Binding a bacterial HxlR-type protein with a two-helix minibinder

The target was a bacterial protein containing an HxlR-type helix-turn-helix domain. Its binding site was a mostly helical surface, with nonpolar side chains among polar and charged ones, and the binder was a 74-residue miniprotein. All structures and effects on binding described here were computed, and are plausible estimates rather than measurements.

Target sequence: MPESPKQALIDEFAARVILDQIADKWSVMILTVLCTEPSRFNAVKRRLGSITQKALTQALRRLERNGLIARRVITSSPIAVEYSITPLGRTLKDPVFALCAWTLAHEGEVERAQQEFDTRDQCADGHGHNEASRIVRHAPFRGQDRERHLVSDEADDG

Starting binder sequence: MSEEEIEEIVERLIDEHVKRAQEFMDAYEEAVERRRRRGGSSLSYLLAVLYAFHANMAMGEKIYELIKEIRKKR

The predicted pose of the binder on its target:
């Protein structure tokens, strides 16, 4: 059987695979080191401190597979391997910033929507008889409420 | 300033950058763990790590440029 439209959607979520990779603590710290200058394995390991050799090897391999770093064999005596952040890897901070900025600007709206949904699904004395239905439903996001929320942003409940 | 002295400064800059980046990651992990204990979602952890990633990369870019300047000054 040929793969379904779901396989095409999985391929379209390649960005999710990259986001999952950069949400990994060691991947973030490796890029933190390599964005300043190219480094050899032992220099990276020394700077990260507690990382095991196995964990570092695995994280470097994943980052290289995703094109975020490059591995270069230096033909010297002795032969050495050097890692560097790629131009692609350097661009990754921009989409990450955009996501963080959106979250900072809108987290209150999201939280209020969650609270409204949860309150609407629970009566004062009756808890929802259809808990599964509540899980799959949530309050629709309404654009005009953004203006009212912005106007009332000074009204601090805390 | 000798080339050896320059490279010592560069090594310190990178080591300090990595140390602060590690401290940011540790602080975010602690904040996320407190939220998780109060019933927070794993989405908060992802956003905290991405926020740390952006901050670490933005500072790293400034360090990269500073290293280039320092190395021009023999």

In the starting model, the binder's first helix ran along the target from Lys25 to Arg47, forming salt bridges at both ends. Its second helix placed Phe53 among the target's Val28, Leu31, Leu92 and Val96.

The first design changed the binder's phenylalanine 53 to leucine and tyrosine 64 to histidine. It was predicted to perform about on par with the starting design. Leu53 kept the target's Val28 and Leu92 and reached Ile22, but lost Leu31 and Val96, while His64 added a hydrogen bond to the backbone of target Thr36. Gains and losses may have cancelled, and the starting design was retained.

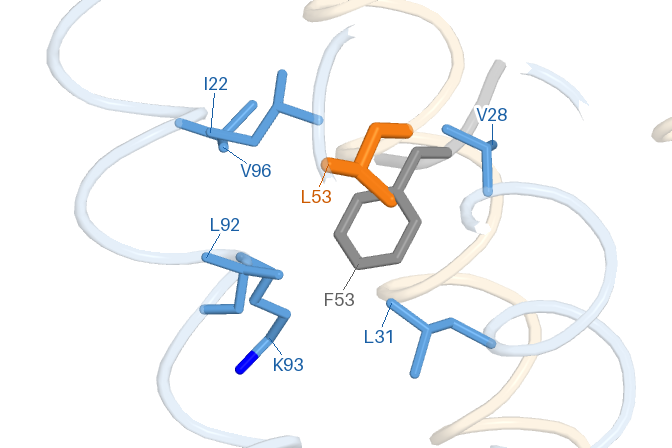
Phenylalanine 53 to leucine near target Val28, Leu31, Leu92 and Val96, with the old side chain gray, the new one orange and target residues blue. Dashes in these pictures mark polar contacts in a single prediction; the text counts only contacts that most of the models share.

After histidine 17 was changed to asparagine and glycine 60 to isoleucine, predicted affinity was far lower. His17 had rested against the target's Thr32 and Thr36, and Gly60 had just grazed its Cys35 and Thr36. The variant could not be placed reliably, so its contacts were unknown. A branched side chain may not have fitted where glycine sat, but losing the histidine could also have mattered.

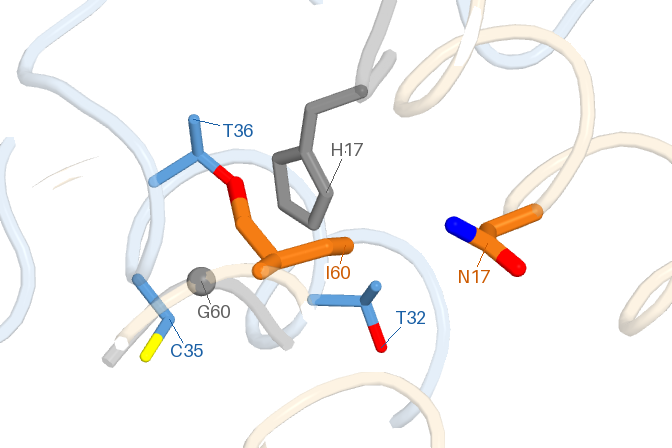
Glycine 60 to isoleucine and histidine 17 to asparagine, with target Thr32, Cys35 and Thr36.

Changing glutamine 22 to tyrosine and isoleucine 67 to leucine gave what was predicted to be a weaker binder than the starting design. Gln22 had touched the target's Met29; tyrosine also reached its Lys25, Trp26 and Leu48, hydrogen bonding to the Leu48 backbone. However, the binder shifted, Leu67 only brushed target Thr36, and Val18 lost target Val33. New contacts in one place apparently did not repay losses elsewhere.

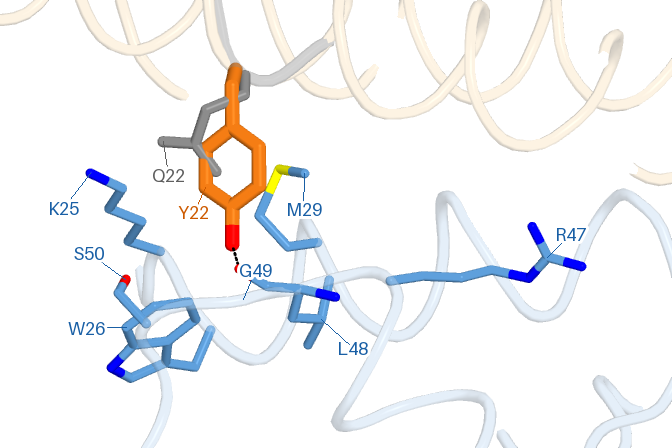
Glutamine 22 to tyrosine near target Lys25, Trp26, Met29 and Leu48, with the old binder laid onto the new pose.

With histidine 54 changed to alanine and alanine 55 to glutamate, predicted affinity improved. In the second helix, His54 had touched the target's Phe97. The binder resettled so that Ala54 met both Val96 and Phe97 of the target, and Glu55 reached Phe97 from a position previously without steady contact. The small alanine may have allowed a closer fit, though neither change was tested alone. Both were carried forward.

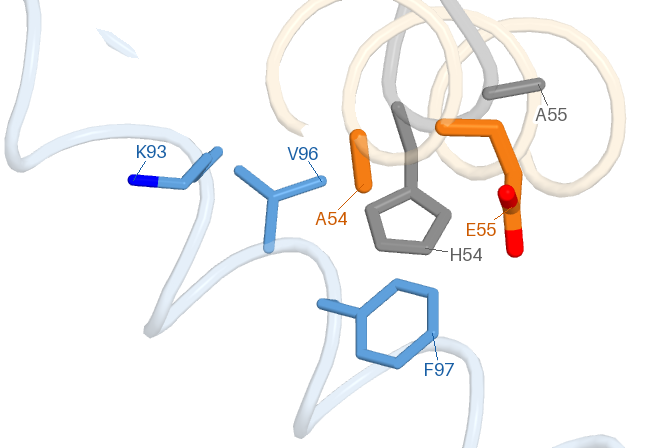
Histidine 54 to alanine and alanine 55 to glutamate, with target Lys93, Val96 and Phe97.

Phenylalanine 53 to glutamate was tried next, and modelled binding dropped sharply. The ring had contacted the target's Ile22, Val28, Leu31, Leu92, Lys93 and Val96, of which glutamate kept only Val28. Other contacts fell away as the binder moved. The likely cause was a charge placed in a nonpolar pocket that it could not fill.

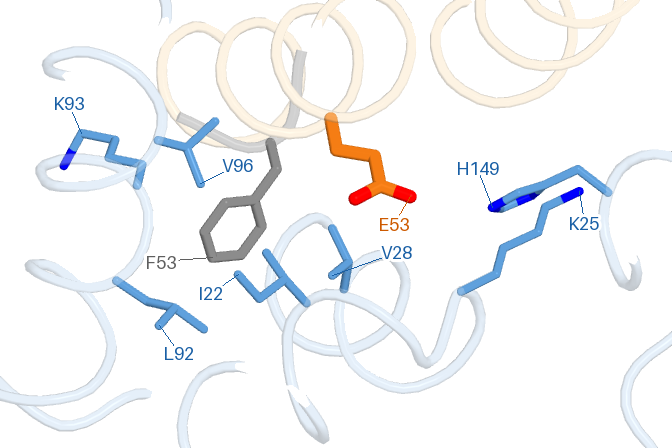
Phenylalanine 53 to glutamate, with target Ile22, Val28, Leu92 and Val96.

After isoleucine 14 was changed to aspartate and alanine 54 to phenylalanine, computed affinity was far lower. No dependable arrangement of the complex emerged. Ile14 had lain against the target's Thr36, Glu37 and Arg47, so aspartate may have been repelled by Glu37. Equally, a phenyl ring may have been too large for the space beside target Val96 and Phe97.

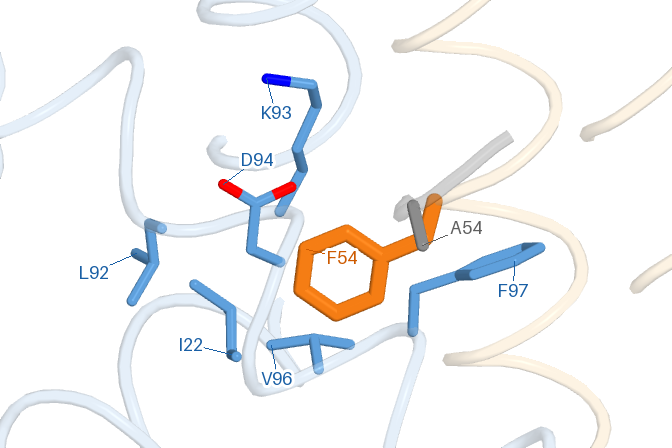
Alanine 54 to phenylalanine near target Lys93, Val96 and Phe97, with the variant laid onto the earlier design's pose.

Compared with the best design so far, the phenylalanine 53 to isoleucine variant was predicted to be the weaker binder. Like glutamate, isoleucine retained only target Val28, although the penalty was smaller. Nonpolar character alone seemed insufficient, probably because the shorter, branched side chain could not span the pocket.

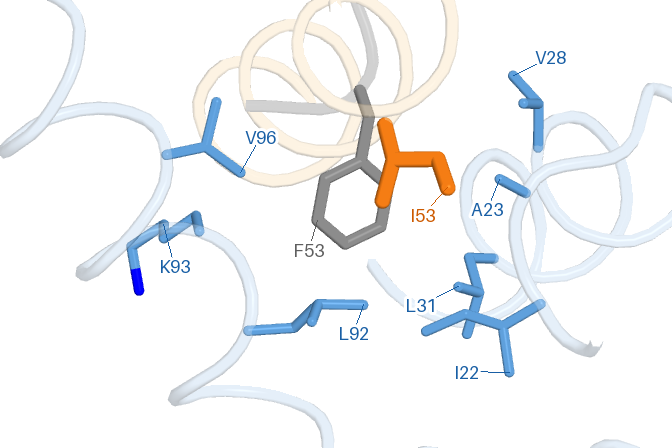
Phenylalanine 53 to isoleucine, with target Ile22, Val28, Leu31, Leu92 and Val96.

For valine 49 to tyrosine, predicted affinity improved. Valine, early in the second helix, had touched the target's Ala23. Tyrosine instead lay against target Ile22 and hydrogen bonded to its backbone, which plausibly explained the gain, since tyrosine offers both a broad ring and a hydroxyl. In the accompanying shift, binder Tyr51 gained target Phe97, while Leu50 and Asn56 loosened from target Ile22 and Thr32, respectively. The change was kept.

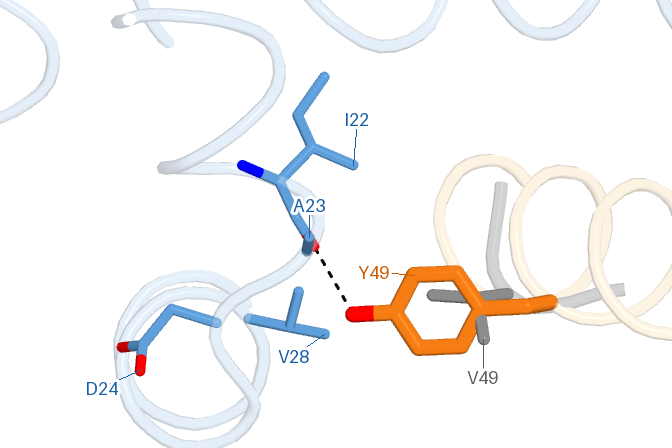
Valine 49 to tyrosine, with target Ile22, Ala23, Asp24 and Val28.

Arginine 38 to histidine was tried with arginine 71 to histidine, and modelled binding dropped. Position 38 had no lasting target contact in either form. Arg71, near the end of the second helix, had formed a salt bridge with the target's Glu37. The shorter, mostly neutral histidine lost it, making this the likelier source of the decline.

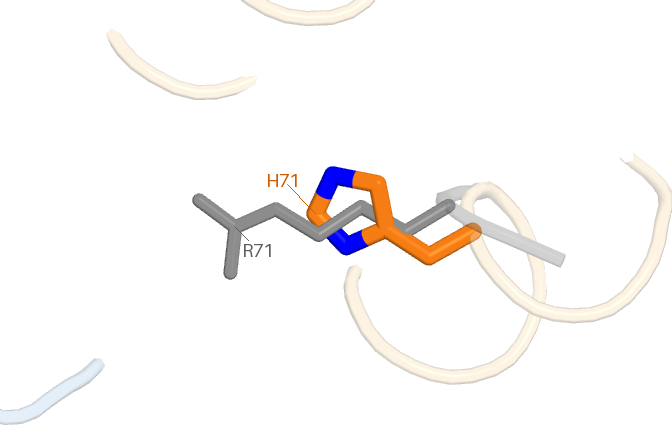
Arginine 71 to histidine, with the old binder laid onto the new pose and no target residue near enough to draw.

The design changing arginine 35 to leucine and leucine 47 to lysine was predicted to perform worse than the best design so far. Position 35 stayed out of the interface. Lys47 preserved the contact with target Thr103 and added a salt bridge to target Glu107, but the binder moved, separating Met25 from the target's Lys25 and Val28, and Tyr51 from its Phe97. The new ion pair seemingly did not cover the lost packing.

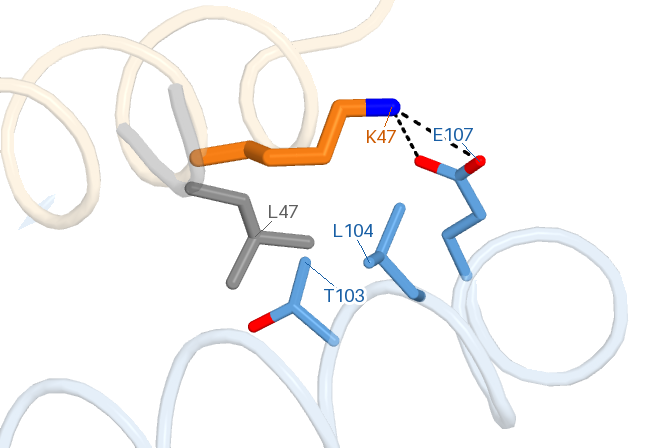
Leucine 47 to lysine near target Thr103, Leu104 and Glu107, with the old binder laid onto the new pose.

After glutamate 11 was changed to glutamine and alanine 54 to leucine, expected affinity was lower. Gln11 removed a like charge near the target's Glu37, but exchanged a salt bridge with its Arg47 for hydrogen bonds to both. Leu54 additionally reached target Cys100, while Tyr51 and Glu55 lost target Phe97, and Met57 lost target Lys93. Either the missing bridge or the added bulk could have been responsible.

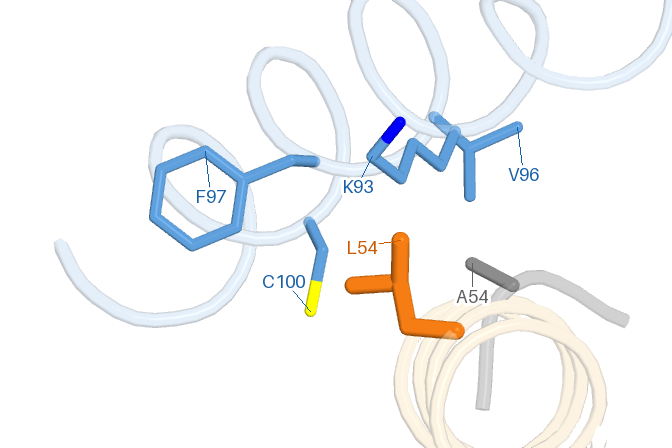
Alanine 54 to leucine, with target Lys93, Val96, Phe97 and Cys100.

Changing tyrosine 51 to glycine and glycine 60 to alanine produced a far weaker binder in the prediction. Its position on the target was uncertain. Glycine removed a ring that had covered the target's Phe97 and Cys100, and it also tends to destabilize helices. Alanine may have crowded target Cys35 and Thr36, but the two effects could not be separated.

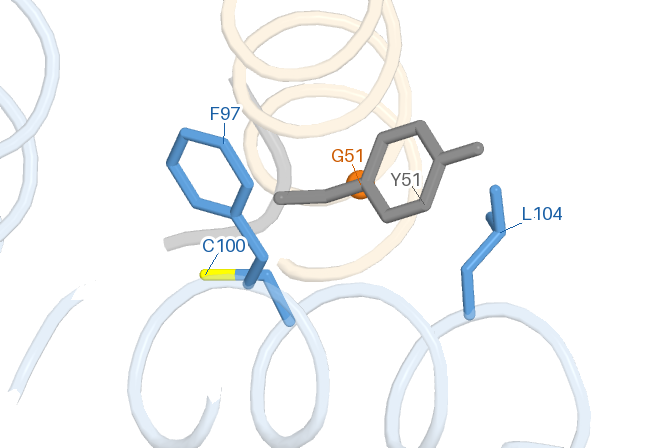
Tyrosine 51 to glycine, with target Phe97, Cys100 and Leu104.

With arginine 34 changed to glutamate and asparagine 56 to phenylalanine, computed affinity improved. Asn56 had only skimmed the target's Thr32, whereas phenylalanine settled against both its Val28 and Thr32, extending the nonpolar contact beside binder Phe53. This was the more evident explanation, as position 34 made no steady contact, although an effect of its charge reversal was not excluded. Both changes were carried forward.

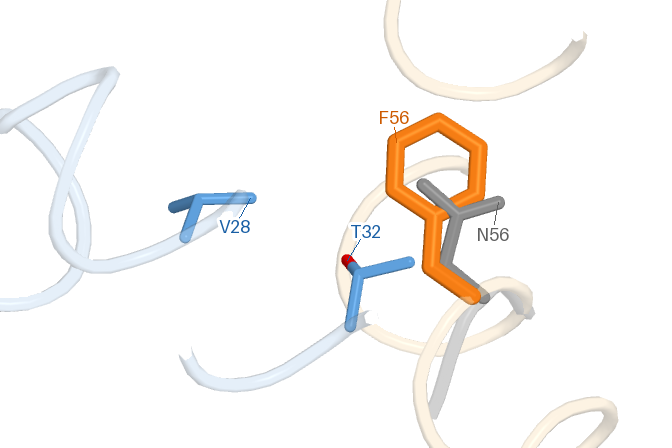
Asparagine 56 to phenylalanine near target Val28 and Thr32, with the old binder laid onto the new pose.

Histidine 17 to phenylalanine was tried with serine 42 to arginine, and modelled binding fell. Phe17 touched the same target residues as histidine, Thr32 and Thr36, and position 42, in the binder's loop, remained without steady contact. Binder Asp15 even gained a salt bridge to target Arg46. The contacts did not explain this result.

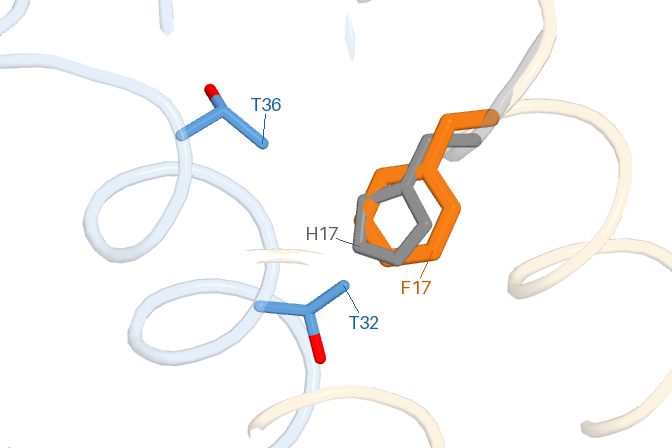
Histidine 17 to phenylalanine, with target Thr32 and Thr36.

The design changing phenylalanine 24 to valine and glutamate 55 to arginine was predicted to perform worse than the best design so far. Arg55 still met the target's Phe97, and position 24 lay outside the interface. Elsewhere, the binder's Met25, Leu47 and Phe56 lost the target's Lys25, Cys100 and Thr32, respectively, suggesting an indirect effect on how the helices sat.

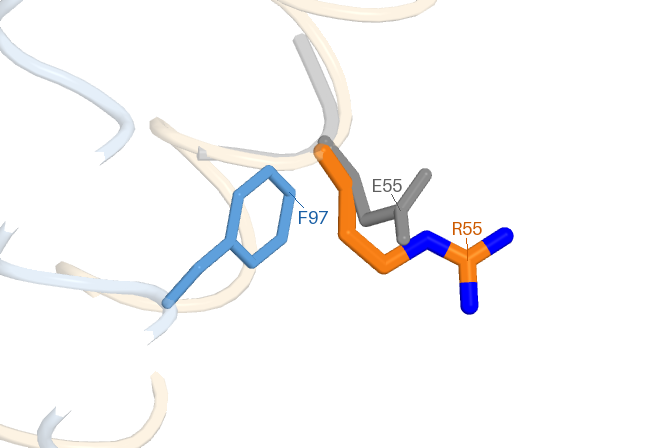
Glutamate 55 to arginine, with target Phe97.

After isoleucine 14 was changed to tryptophan and serine 44 to arginine, predicted affinity was far lower. Trp14 kept the target's Thr36, Glu37 and Arg47, and added contact and a backbone hydrogen bond with its Val33. Position 44 had no steady partner. Binder His17 lost target Thr36, perhaps through crowding, but the contacts hardly accounted for so large a fall.

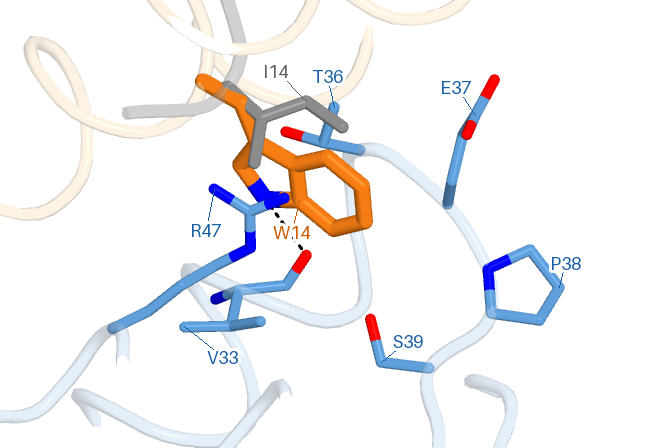
Isoleucine 14 to tryptophan, with target Val33, Thr36, Glu37 and Arg47.

Compared with the best design so far, the variant changing phenylalanine 24 to valine and phenylalanine 53 to methionine was expected to be the weaker binder. Met53 lost the target's Leu31 and Val96, and Tyr49 lost both its packing and its hydrogen bond with target Ile22. Poorer filling of the pocket was a reasonable explanation, though Val24, again outside the interface, may have contributed.

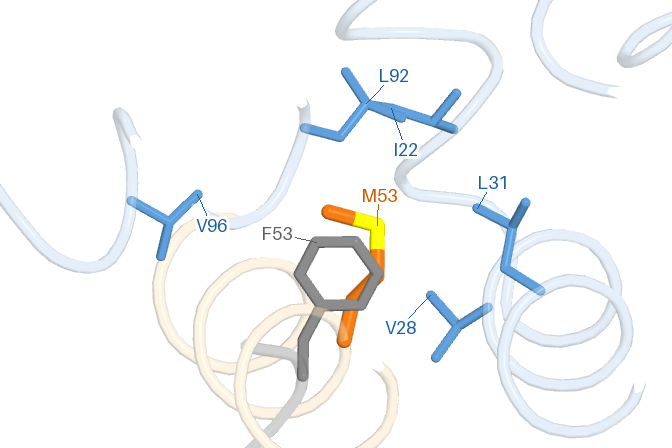
Phenylalanine 53 to methionine, with target Ile22, Val28, Leu31, Leu92 and Val96.

For phenylalanine 53 to leucine on its own, predicted affinity was compromised. Leucine held the target's Ile22 and Val28 but lost Leu31, Leu92 and Val96. The same change had appeared in the first design with no net cost. There, His64 may have compensated, or the earlier interface may have accommodated leucine better.

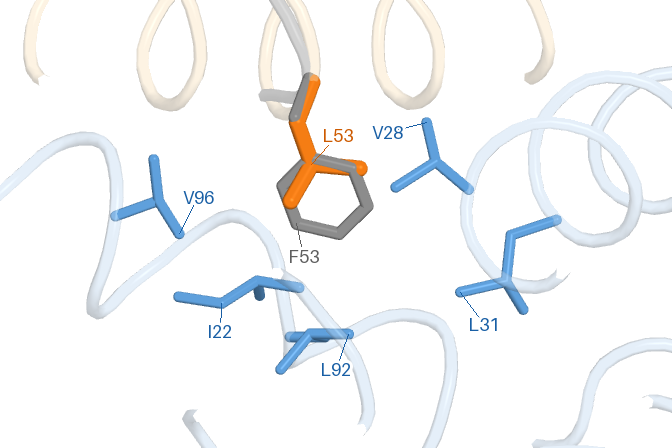
Phenylalanine 53 to leucine, with target Ile22, Val28, Leu31, Leu92 and Val96.

Aspartate 15 to asparagine was tried with tyrosine 64 to isoleucine, and modelled binding dropped steeply. The salt bridge from Asp15 to target Arg47 became a hydrogen bond. Ile64 kept the target's Thr36 and gained Cys35 but no longer reached Arg90. Weaker charge pairing on one helix and shorter reach on the other could both have contributed.

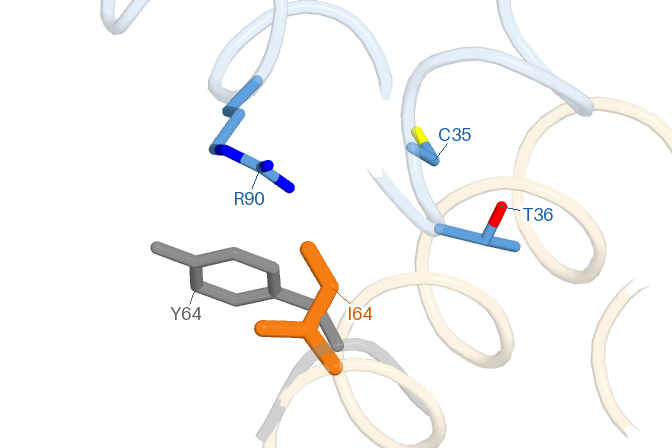
Tyrosine 64 to isoleucine near target Cys35, Thr36 and Arg90, with the old binder laid onto the new pose.

The best design overall combined arginine 34 to glutamate, valine 49 to tyrosine, histidine 54 to alanine, alanine 55 to glutamate and asparagine 56 to phenylalanine. It was predicted to bind far better than the starting design, and its interface was modelled with confidence.

Final binder sequence: MSEEEIEEIVERLIDEHVKRAQEFMDAYEEAVEERRRRGGSSLSYLLAYLYAFAEFMAMGEKIYELIKEIRKKR

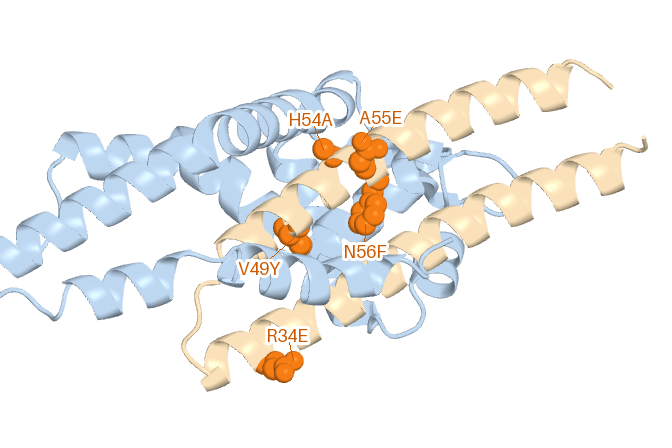
The whole final complex, with the target pale blue, the binder pale orange and side chains that differ from the start as orange spheres.

The predictions favored a binder whose second helix presented aromatic side chains to the target's nonpolar surface. Phe53 was the best supported anchor, filling the pocket of target Ile22, Val28, Leu31, Leu92 and Val96. Tyr49, bonded to the backbone of target Ile22, was the only gain traced to a single change. Paired changes supported phenylalanine at 56 against the target's Val28 and Thr32, and a small alanine at 54 with Tyr51 and Glu55 around its Phe97. They also favored keeping the binder's Ile14, His17 and Gly60 near target Thr36, a ring at 64, acidic residues at 11 and 15 facing target Arg47, and arginine at 71 facing target Glu37.

The predictions argued most clearly against an acidic residue at binder position 53, and less strongly against aliphatic replacements there. More tentatively, they disfavored bulk at 54, a side chain at 60, aspartate or tryptophan at 14, and the loss of existing salt bridges. An added contact was no guarantee of better predicted binding, and had to be weighed against what the rest of the interface gave up.